# Tuning a helical minibinder against a DUF4142 protein

The target was a DUF4142 domain-containing protein from Sphingomonadales, possibly a single domain of it: MTSRRYALPFFAAASLALAGCAKDDGAFPSLAIRDAERVSGVFQPVEAETFIPAPQGPETLGRIDRLRADAESAHARFLTAAGKARTSTSAARSAGIGDEQWSVAQVALGDLTGIRSETMISLAELDLLYVNAQTDGQELAQIESARADVEKLVGEEDRLLDSLNAQLAN

The starting design was a 68-residue minibinder: DDDDERKFRKRAAKFQELISEVIEKIEKKLDDGDDDDDELRRLIRLLPYLIKEFKRLVSYHELRVAFQ

Predicted complex (target, then binder):
Amino acid sequence: MTSRRYALPFFAAASLALAGCAKDDGAFPSLAIRDAERVSGVFQPVEAETFIPAPQGPETLGRIDRLRADAESAHARFLTAAGKARTSTSAARSAGIGDEQWSVAQVALGDLTGIRSETMISLAELDLLYVNAQTDGQELAQIESARADVEKLVGEEDRLLDSLNAQLAN
Amino acid sequence: DDDDERKFRKRAAKFQELISEVIEKIEKKLDDGDDDDDELRRLIRLLPYLIKEFKRLVSYHELRVAFQ
Repeated sequence: MTSRRYALPFFAAASLALAGCAKDDGAFPSLAIRDAERVSGVFQPVEAETFIPAPQGPETLGRIDRLRADAESAHARFLTAAGKARTSTSAARSAGIGDEQWSVAQVALGDLTGIRSETMISLAELDLLYVNAQTDGQELAQIESARADVEKLVGEEDRLLDSLNAQLAN
Repeated sequence: DDDDERKFRKRAAKFQELISEVIEKIEKKLDDGDDDDDELRRLIRLLPYLIKEFKRLVSYHELRVAFQ
């Protein structure tokens, strides 16, 4: 556990670790090209409409499918754990009982939040995939479709968490 | 228990990765001067959402540890 370890806790220890990407992804020739196009007084409607995005490759299509499936799996586990959490929050609230039942309810809500974090990870990865595809001039429809499906699951989880927290608040 | 701690560390590490990647992409787009950019708007909306969820994940984990 000697030297390179200082990089791993940098987020918590507050560090800056950009050294690795300084060269390989350096200057992007496409940046310089934009100035010439701007000088011509370009109107985006015509140029945008002639651009045909590249189709997604099989690796990316597989990743889209995996991210959607991961979110659906996490959501199914979330729904199961939400049932337990509702029992715990009802018990904590119904009798005005002390710290023990409130602690059990808080643990159950923590479990839900942990599972929900996996649904959020899939949503965020789909958003990043969208940004990469748009930068690379690739088709966006399949990514956005998967993102919309996962966003719906996130919204359902938000509503359930709000309901459970409202029950616990009295 | 050790399983709960391992799940937490895996999830937290993934959020840290995602937050770092989003920040890098925002910085790159700002450096490129792309000011009317749906990608930049999407990233700017995503970042606080990730930070909020990461803080929630950490807060509940700390609570769980304190109840032990």

Let's begin with the site, a helical surface on the target. It offered nonpolar side chains such as Met120, Ile121, Ala124, Leu128 and Val131, among charged ones such as Asp111, Arg116, Glu118, Glu125 and Asp127. The binder laid two helices against it. Throughout, residues numbered up to 68 are the binder's, and higher numbers are the target's.

Every structure and binding outcome here was computed, and none was measured in an assay. Each step started from the running best and was compared with it.

## 1. Arg42 to Gln

Changing Arg42 to Gln, on the binder's second helix, left predicted affinity about the same. Arginine had formed salt bridges with the target's Asp127 and Glu144, but also sat near the positive Arg147. Glutamine kept only the packing against Tyr130, so lost attraction and relieved repulsion may have balanced. The starting design remained the running best.

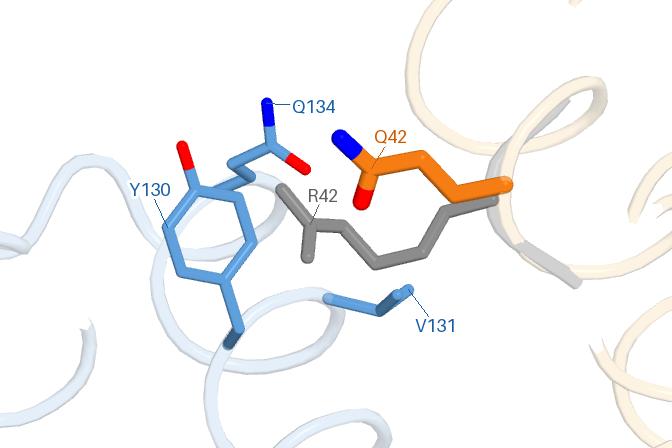
Arg42 to Gln near Tyr130, Val131 and Gln134, with the old side chain gray, the new one orange and target residues blue. The close-ups each come from a single predicted structure, whose polar contacts are dashed; a bond that most other predictions lack is treated as absent in the text.

## 2. Phe67 to Leu

Phe67 to Leu, at the end of the second helix, raised predicted affinity. The ring had rested against the target's Ser103 and Gln106, whereas leucine touched only Ser103. A smaller side chain may have fitted more comfortably, though the contacts alone did not explain the gain. This became the running best.

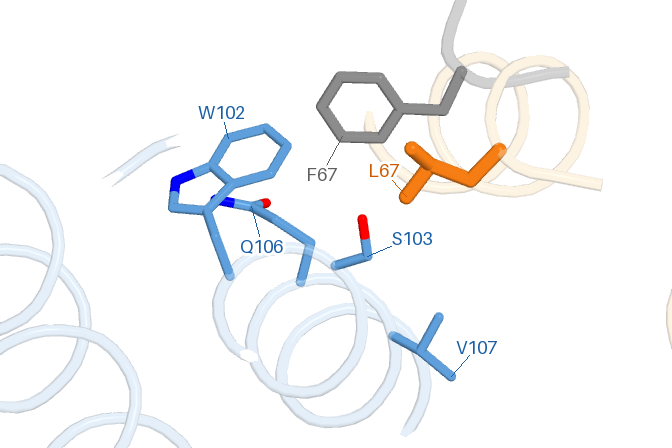
Phe67 to Leu, with the target's Trp102, Ser103, Gln106 and Val107.

## 3. Leu57 to Asn

Predicted affinity was lower with Leu57 changed to Asn. This second-helix leucine had only grazed the target's Thr113, Gly114 and Ser117. Asparagine hydrogen-bonded to Ser117, but the binder's Arg11 lost its hydrogen bond to Gly114 and its salt bridge to Glu118, apparently a poor trade.

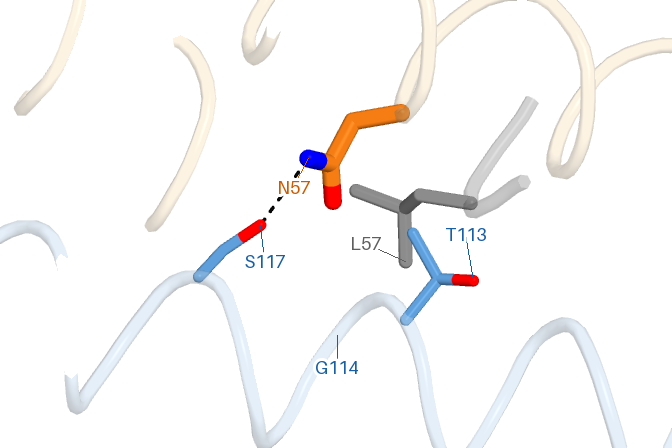
Leu57 to Asn beside the target's Thr113, Gly114 and Ser117.

## 4. Leu43 to Ile

Next came Leu43 to Ile, on the second helix, and predicted affinity fell. Both isomers packed against the target's Val131, but the binder shifted position. Isoleucine branches closer to the backbone, so shape may have mattered even with the chemistry preserved.

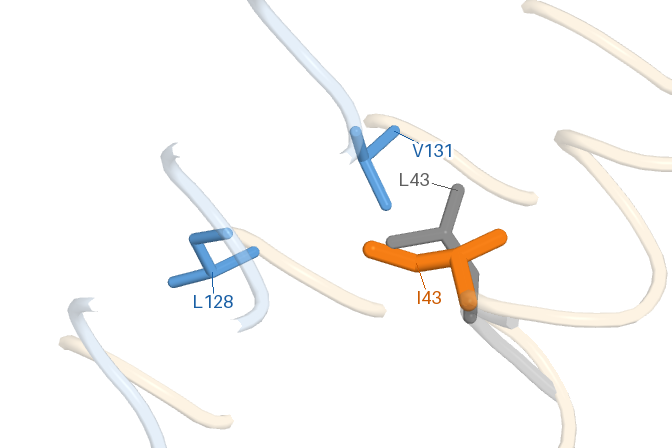
Leu43 to Ile near the target's Leu128 and Val131.

## 5. Phe15 to Glu and Leu67 to Ile

Together, Phe15 to Glu and Leu67 to Ile gave far lower predicted affinity. On the first helix, Phe15 had covered the target's Ser117, Met120 and Ile121. Glutamate hydrogen-bonded to Ser117 and still touched Ile121, but lost Met120. Ile67 kept Ser103 and added Val107. Placing a charge on a nonpolar patch was a plausible cause, although neither change was tested alone.

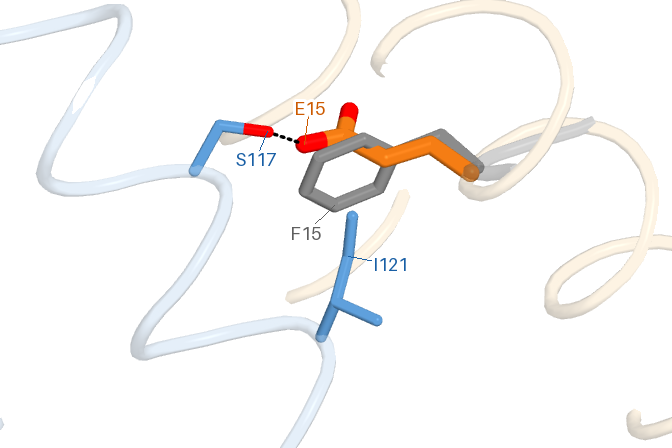
Phe15 to Glu against the target's Ser117 and Ile121.

## 6. Glu21 to Trp

Changing Glu21 to Trp, on the first helix, sent predicted affinity sharply lower. Both residues packed on the target's Leu128. With the large ring present, however, the binder's Lys25 lost Leu128, Phe15 lost Met120, and Leu18 lost Ala124. The bulk may have kept this helix from settling closely.

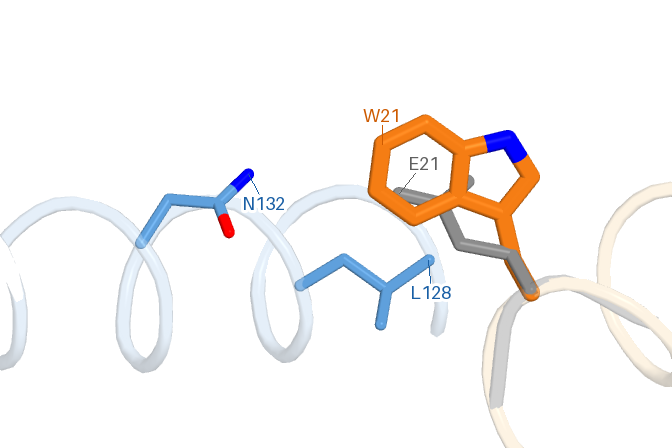
Glu21 to Trp beside the target's Leu128 and Asn132.

## 7. Leu63 to Arg

Leu63 to Arg, late in the second helix, lowered predicted affinity. Packing against the target's Gln106 gave way to a hydrogen bond with it. Water competes for such bonds, so this one may not have repaid the lost nonpolar contact.

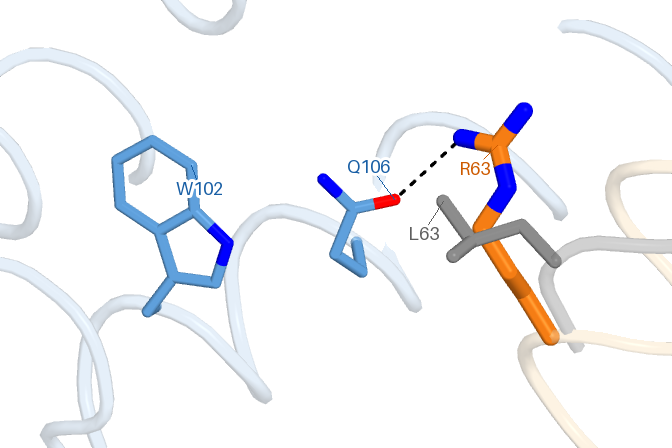
Leu63 to Arg near the target's Trp102 and Gln106.

## 8. Leu50 to His

With Leu50 changed to His, predicted affinity dropped. Leucine, midway along the second helix, had packed on the target's Ala124, while histidine found no stable partner. The binder moved, and its Leu46 also lost Ala124. A polar ring seemed ill suited to this small nonpolar spot.

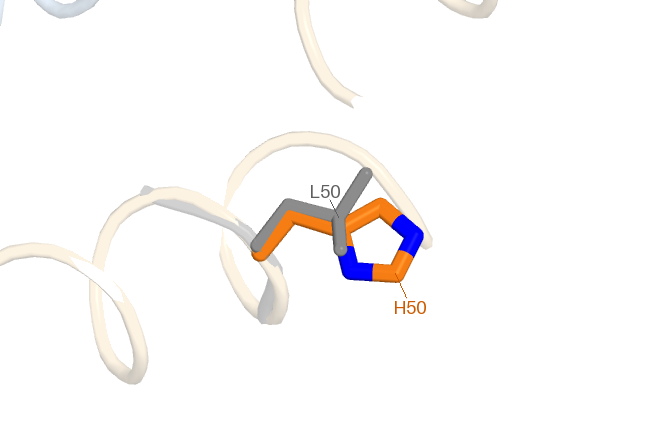
Leu50 to His, with no target residue close enough to draw.

## 9. Leu18 to Arg

Leu18 to Arg, on the first helix, resulted in lower predicted affinity. Arginine retained leucine's contacts with the target's Ile121 and Ala124 and added a salt bridge to Glu125. But the binder shifted, and its Lys14 lost its own bridge to Glu125. In effect, one ion pair replaced another.

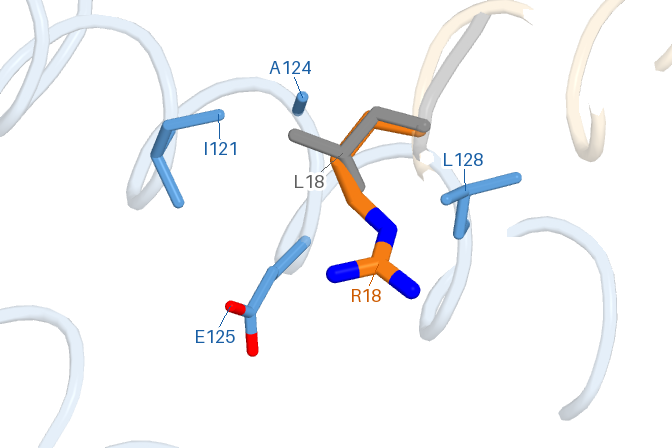
Leu18 to Arg among the target's Ile121, Ala124, Glu125 and Leu128.

## 10. Arg64 to Pro

Predicted affinity was far lower after Arg64 became Pro. The salt bridge to the target's Asp111 vanished, and proline merely brushed Val107. The binder shifted, losing distant contacts with Met120 and Ala124. Proline lacks the backbone NH that a helix uses for hydrogen bonding, so distortion of the second helix may have compounded the lost charge.

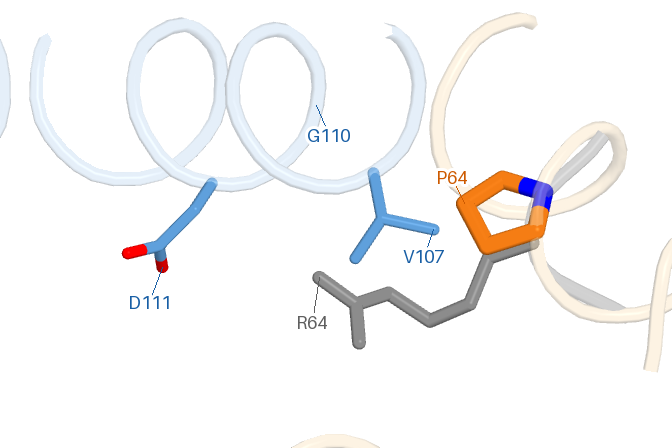
Arg64 to Pro near the target's Val107, Gly110 and Asp111.

## 11. Arg11 to Asn and Leu18 to Val

Arg11 to Asn with Leu18 to Val, both on the first helix, brought predicted affinity much lower. Asparagine replaced arginine's Glu118 salt bridge and Gly114 backbone hydrogen bond with a bond to Ser117. Valine scarcely reached Ile121 and Ala124, where leucine had packed. Both shorter residues gave up contacts, so either could have been responsible.

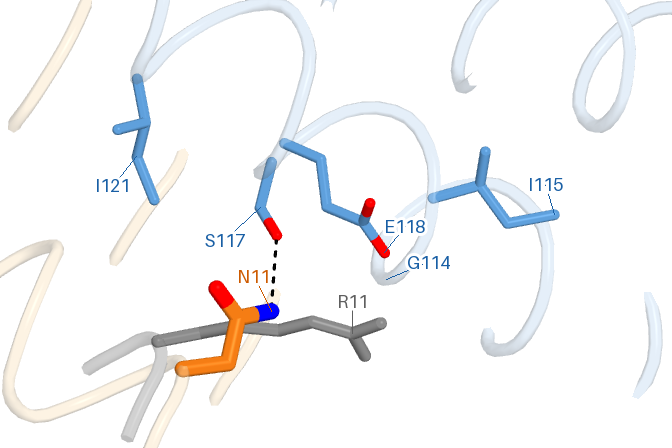
Arg11 to Asn with the target's Gly114, Ser117, Glu118 and Ile121.

## 12. Leu46 to Asn

Changing Leu46 to Asn lowered predicted affinity. This second-helix leucine had packed on the target's Ala124 and Asp127. Asparagine only hydrogen-bonded to Asp127, and the binder moved. As at position 63, polar bonding appeared a weak substitute for packing.

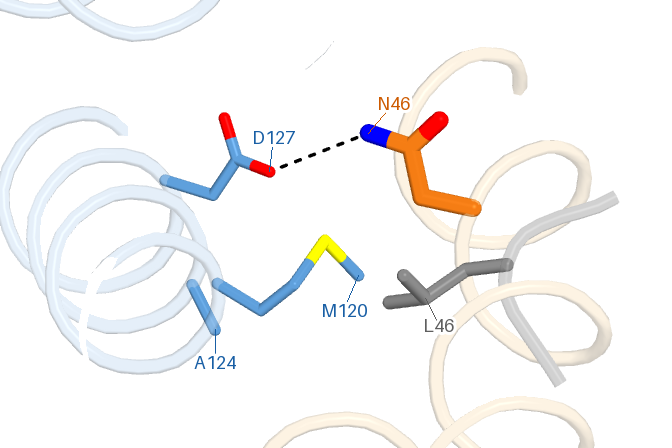
Leu46 to Asn near the target's Met120, Ala124 and Asp127.

## 13. Arg42 to His and Leu57 to Ala

Pairing Arg42 to His with Leu57 to Ala left predicted affinity far lower. Histidine exchanged the Tyr130 contact for packing and a hydrogen bond with Asp127, while alanine made no lasting contact. The binder shifted, and Arg11 lost its bonds to Gly114 and Glu118, as in step 3. That echo hinted at a supporting role for Leu57, without separating the two changes.

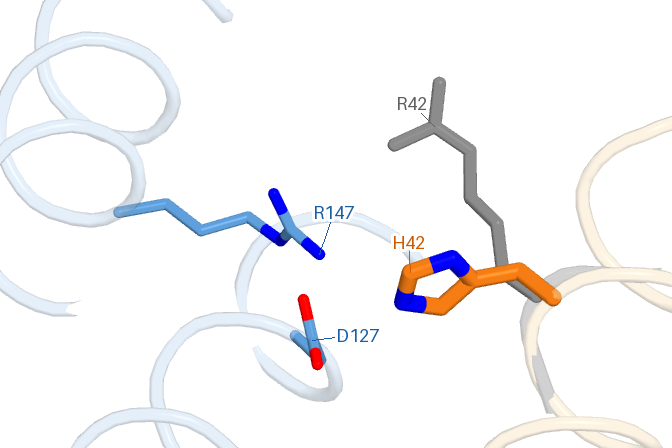
Arg42 to His near the target's Asp127 and Arg147.

## 14. Leu67 to Ser

Leu67 to Ser reduced predicted affinity. Serine lost the packing against the target's Ser103 and gained nothing in return. Taken with step 2, this suggested that the position preferred a medium-sized nonpolar side chain.

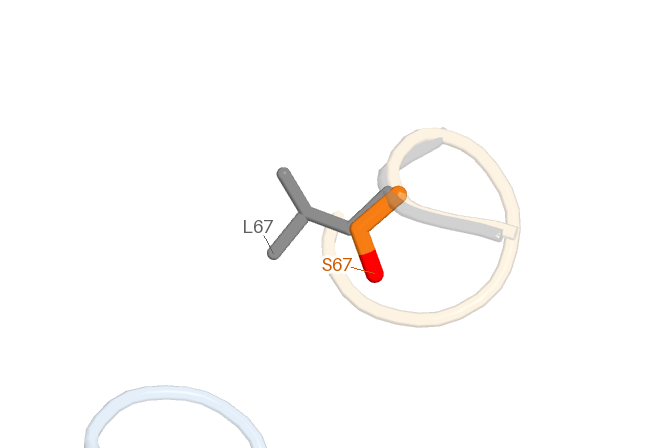
Leu67 to Ser, with no target residue near enough to show.

## 15. Glu53 to Tyr

When Glu53, on the second helix, became Tyr, predicted affinity went down. Glutamate had formed a salt bridge with the target's Arg116 and packed on Met120. Tyrosine hydrogen-bonded to Arg116 and Asp158, but surrendered both the bridge and the Met120 contact, and the binder shifted. A negative charge seemed the better partner for Arg116.

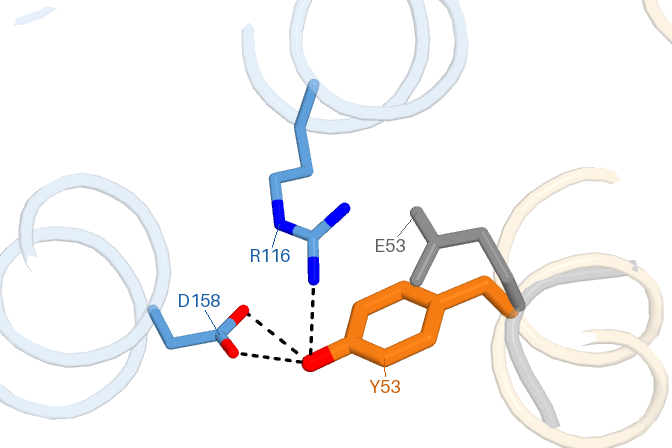
Glu53 to Tyr with the target's Arg116 and Asp158.

## 16. Glu39 to Phe and Leu57 to Thr

Glu39 to Phe plus Leu57 to Thr gave lower predicted affinity. Early in the second helix, Glu39 had packed on the target's Val131 and Gln134 and hydrogen-bonded to Thr135. Phenylalanine, unable to make those bonds, kept only Val131. Threonine lost Leu57's light contacts, and either loss might have contributed.

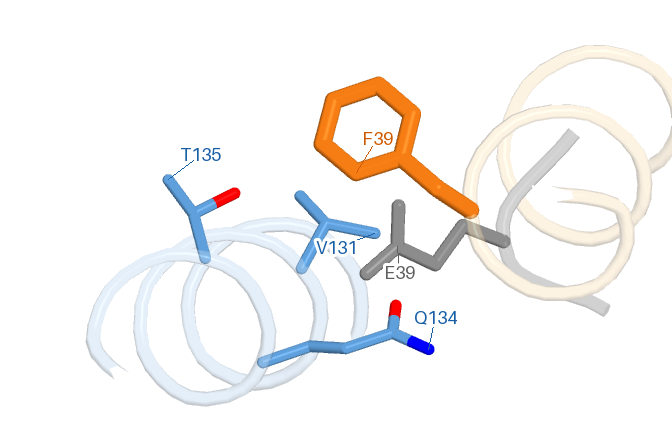
Glu39 to Phe beside the target's Val131, Gln134 and Thr135.

## 17. Glu39 to Lys and Arg45 to Glu

Two charge reversals on the second helix, Glu39 to Lys and Arg45 to Glu, lowered predicted affinity. Lysine touched the target's Gln134 and Thr135 but lost the hydrogen bonds and Val131. Glu45 removed a like-charge encounter with Arg147, yet found no steady partner. Any relief there was apparently outweighed.

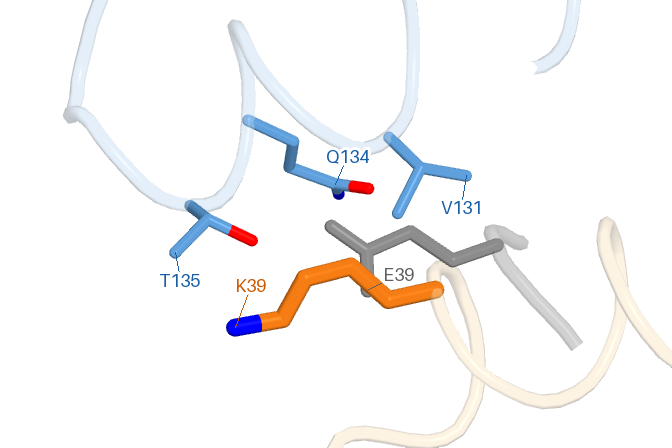
Glu39 to Lys beside the target's Val131, Gln134 and Thr135.

## 18. Val22 to Thr and Glu53 to Asp

Val22 to Thr together with Glu53 to Asp gave higher predicted affinity. On the first helix, threonine only skimmed the target's Leu128, which valine had packed against, while the binder's Leu46 gained that contact. Aspartate preserved the Arg116 salt bridge and Met120 packing with a shorter side chain. The helices may have settled better, but neither change could be credited alone. Both entered the running best.

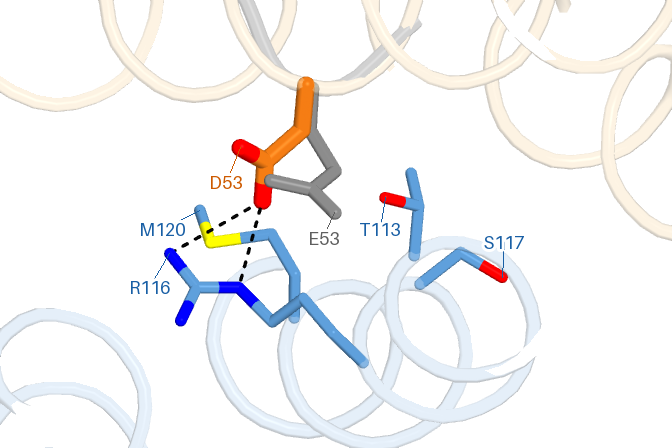
Glu53 to Asp with the target's Thr113, Arg116, Ser117 and Met120.

## 19. Tyr49 to Arg

Predicted affinity rose when Tyr49, on the second helix, became Arg. Tyrosine had packed on the target's Met120. Arginine instead reached Glu151 and formed a salt bridge, which apparently outweighed both the lost packing and the nearby positive Arg147. This change was kept.

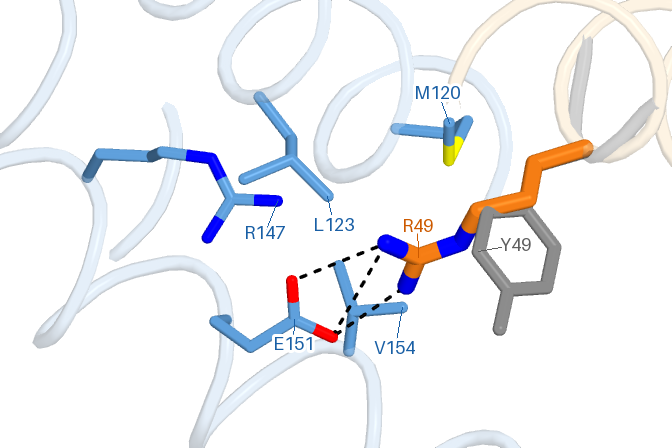
Tyr49 to Arg near the target's Met120, Arg147 and Glu151.

## What this target wants

The best design overall carried Val22 to Thr, Tyr49 to Arg, Glu53 to Asp and Phe67 to Leu. Its interface was modelled with confidence, and its predicted affinity was far higher than at the start.

Its sequence was: DDDDERKFRKRAAKFQELISETIEKIEKKLDDGDDDDDELRRLIRLLPRLIKDFKRLVSYHELRVALQ

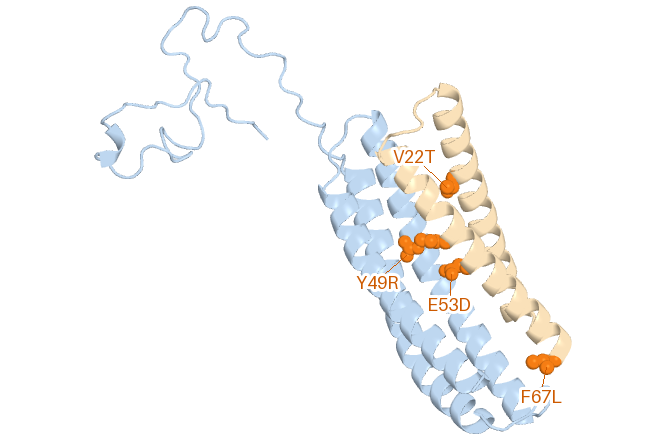
The final complex, with the target pale blue, the binder pale orange and the side chains that differ from the start as orange spheres.

The predictions favored a nonpolar center, with the binder's leucines 18, 43, 46 and 50 covering the target's Ile121, Ala124, Leu128 and Val131. Phe15 belonged to this patch too, though it was changed only in a pair. Leucine also suited positions 63 and 67, near Gln106 and Ser103, and position 57, despite its light contact.

Around that center, they favored matched charges: an acid at 53 for Arg116, and arginines at 49 for Glu151 and 64 for Asp111. Paired changes gave weaker support to Arg11 facing Glu118 and to Glu39 bonding with Thr135. Position 42 tolerated glutamine.

What the predictions argued against was bulk at 21, proline in the second helix, and trading leucine packing for a hydrogen bond or a salt bridge that displaced an existing one.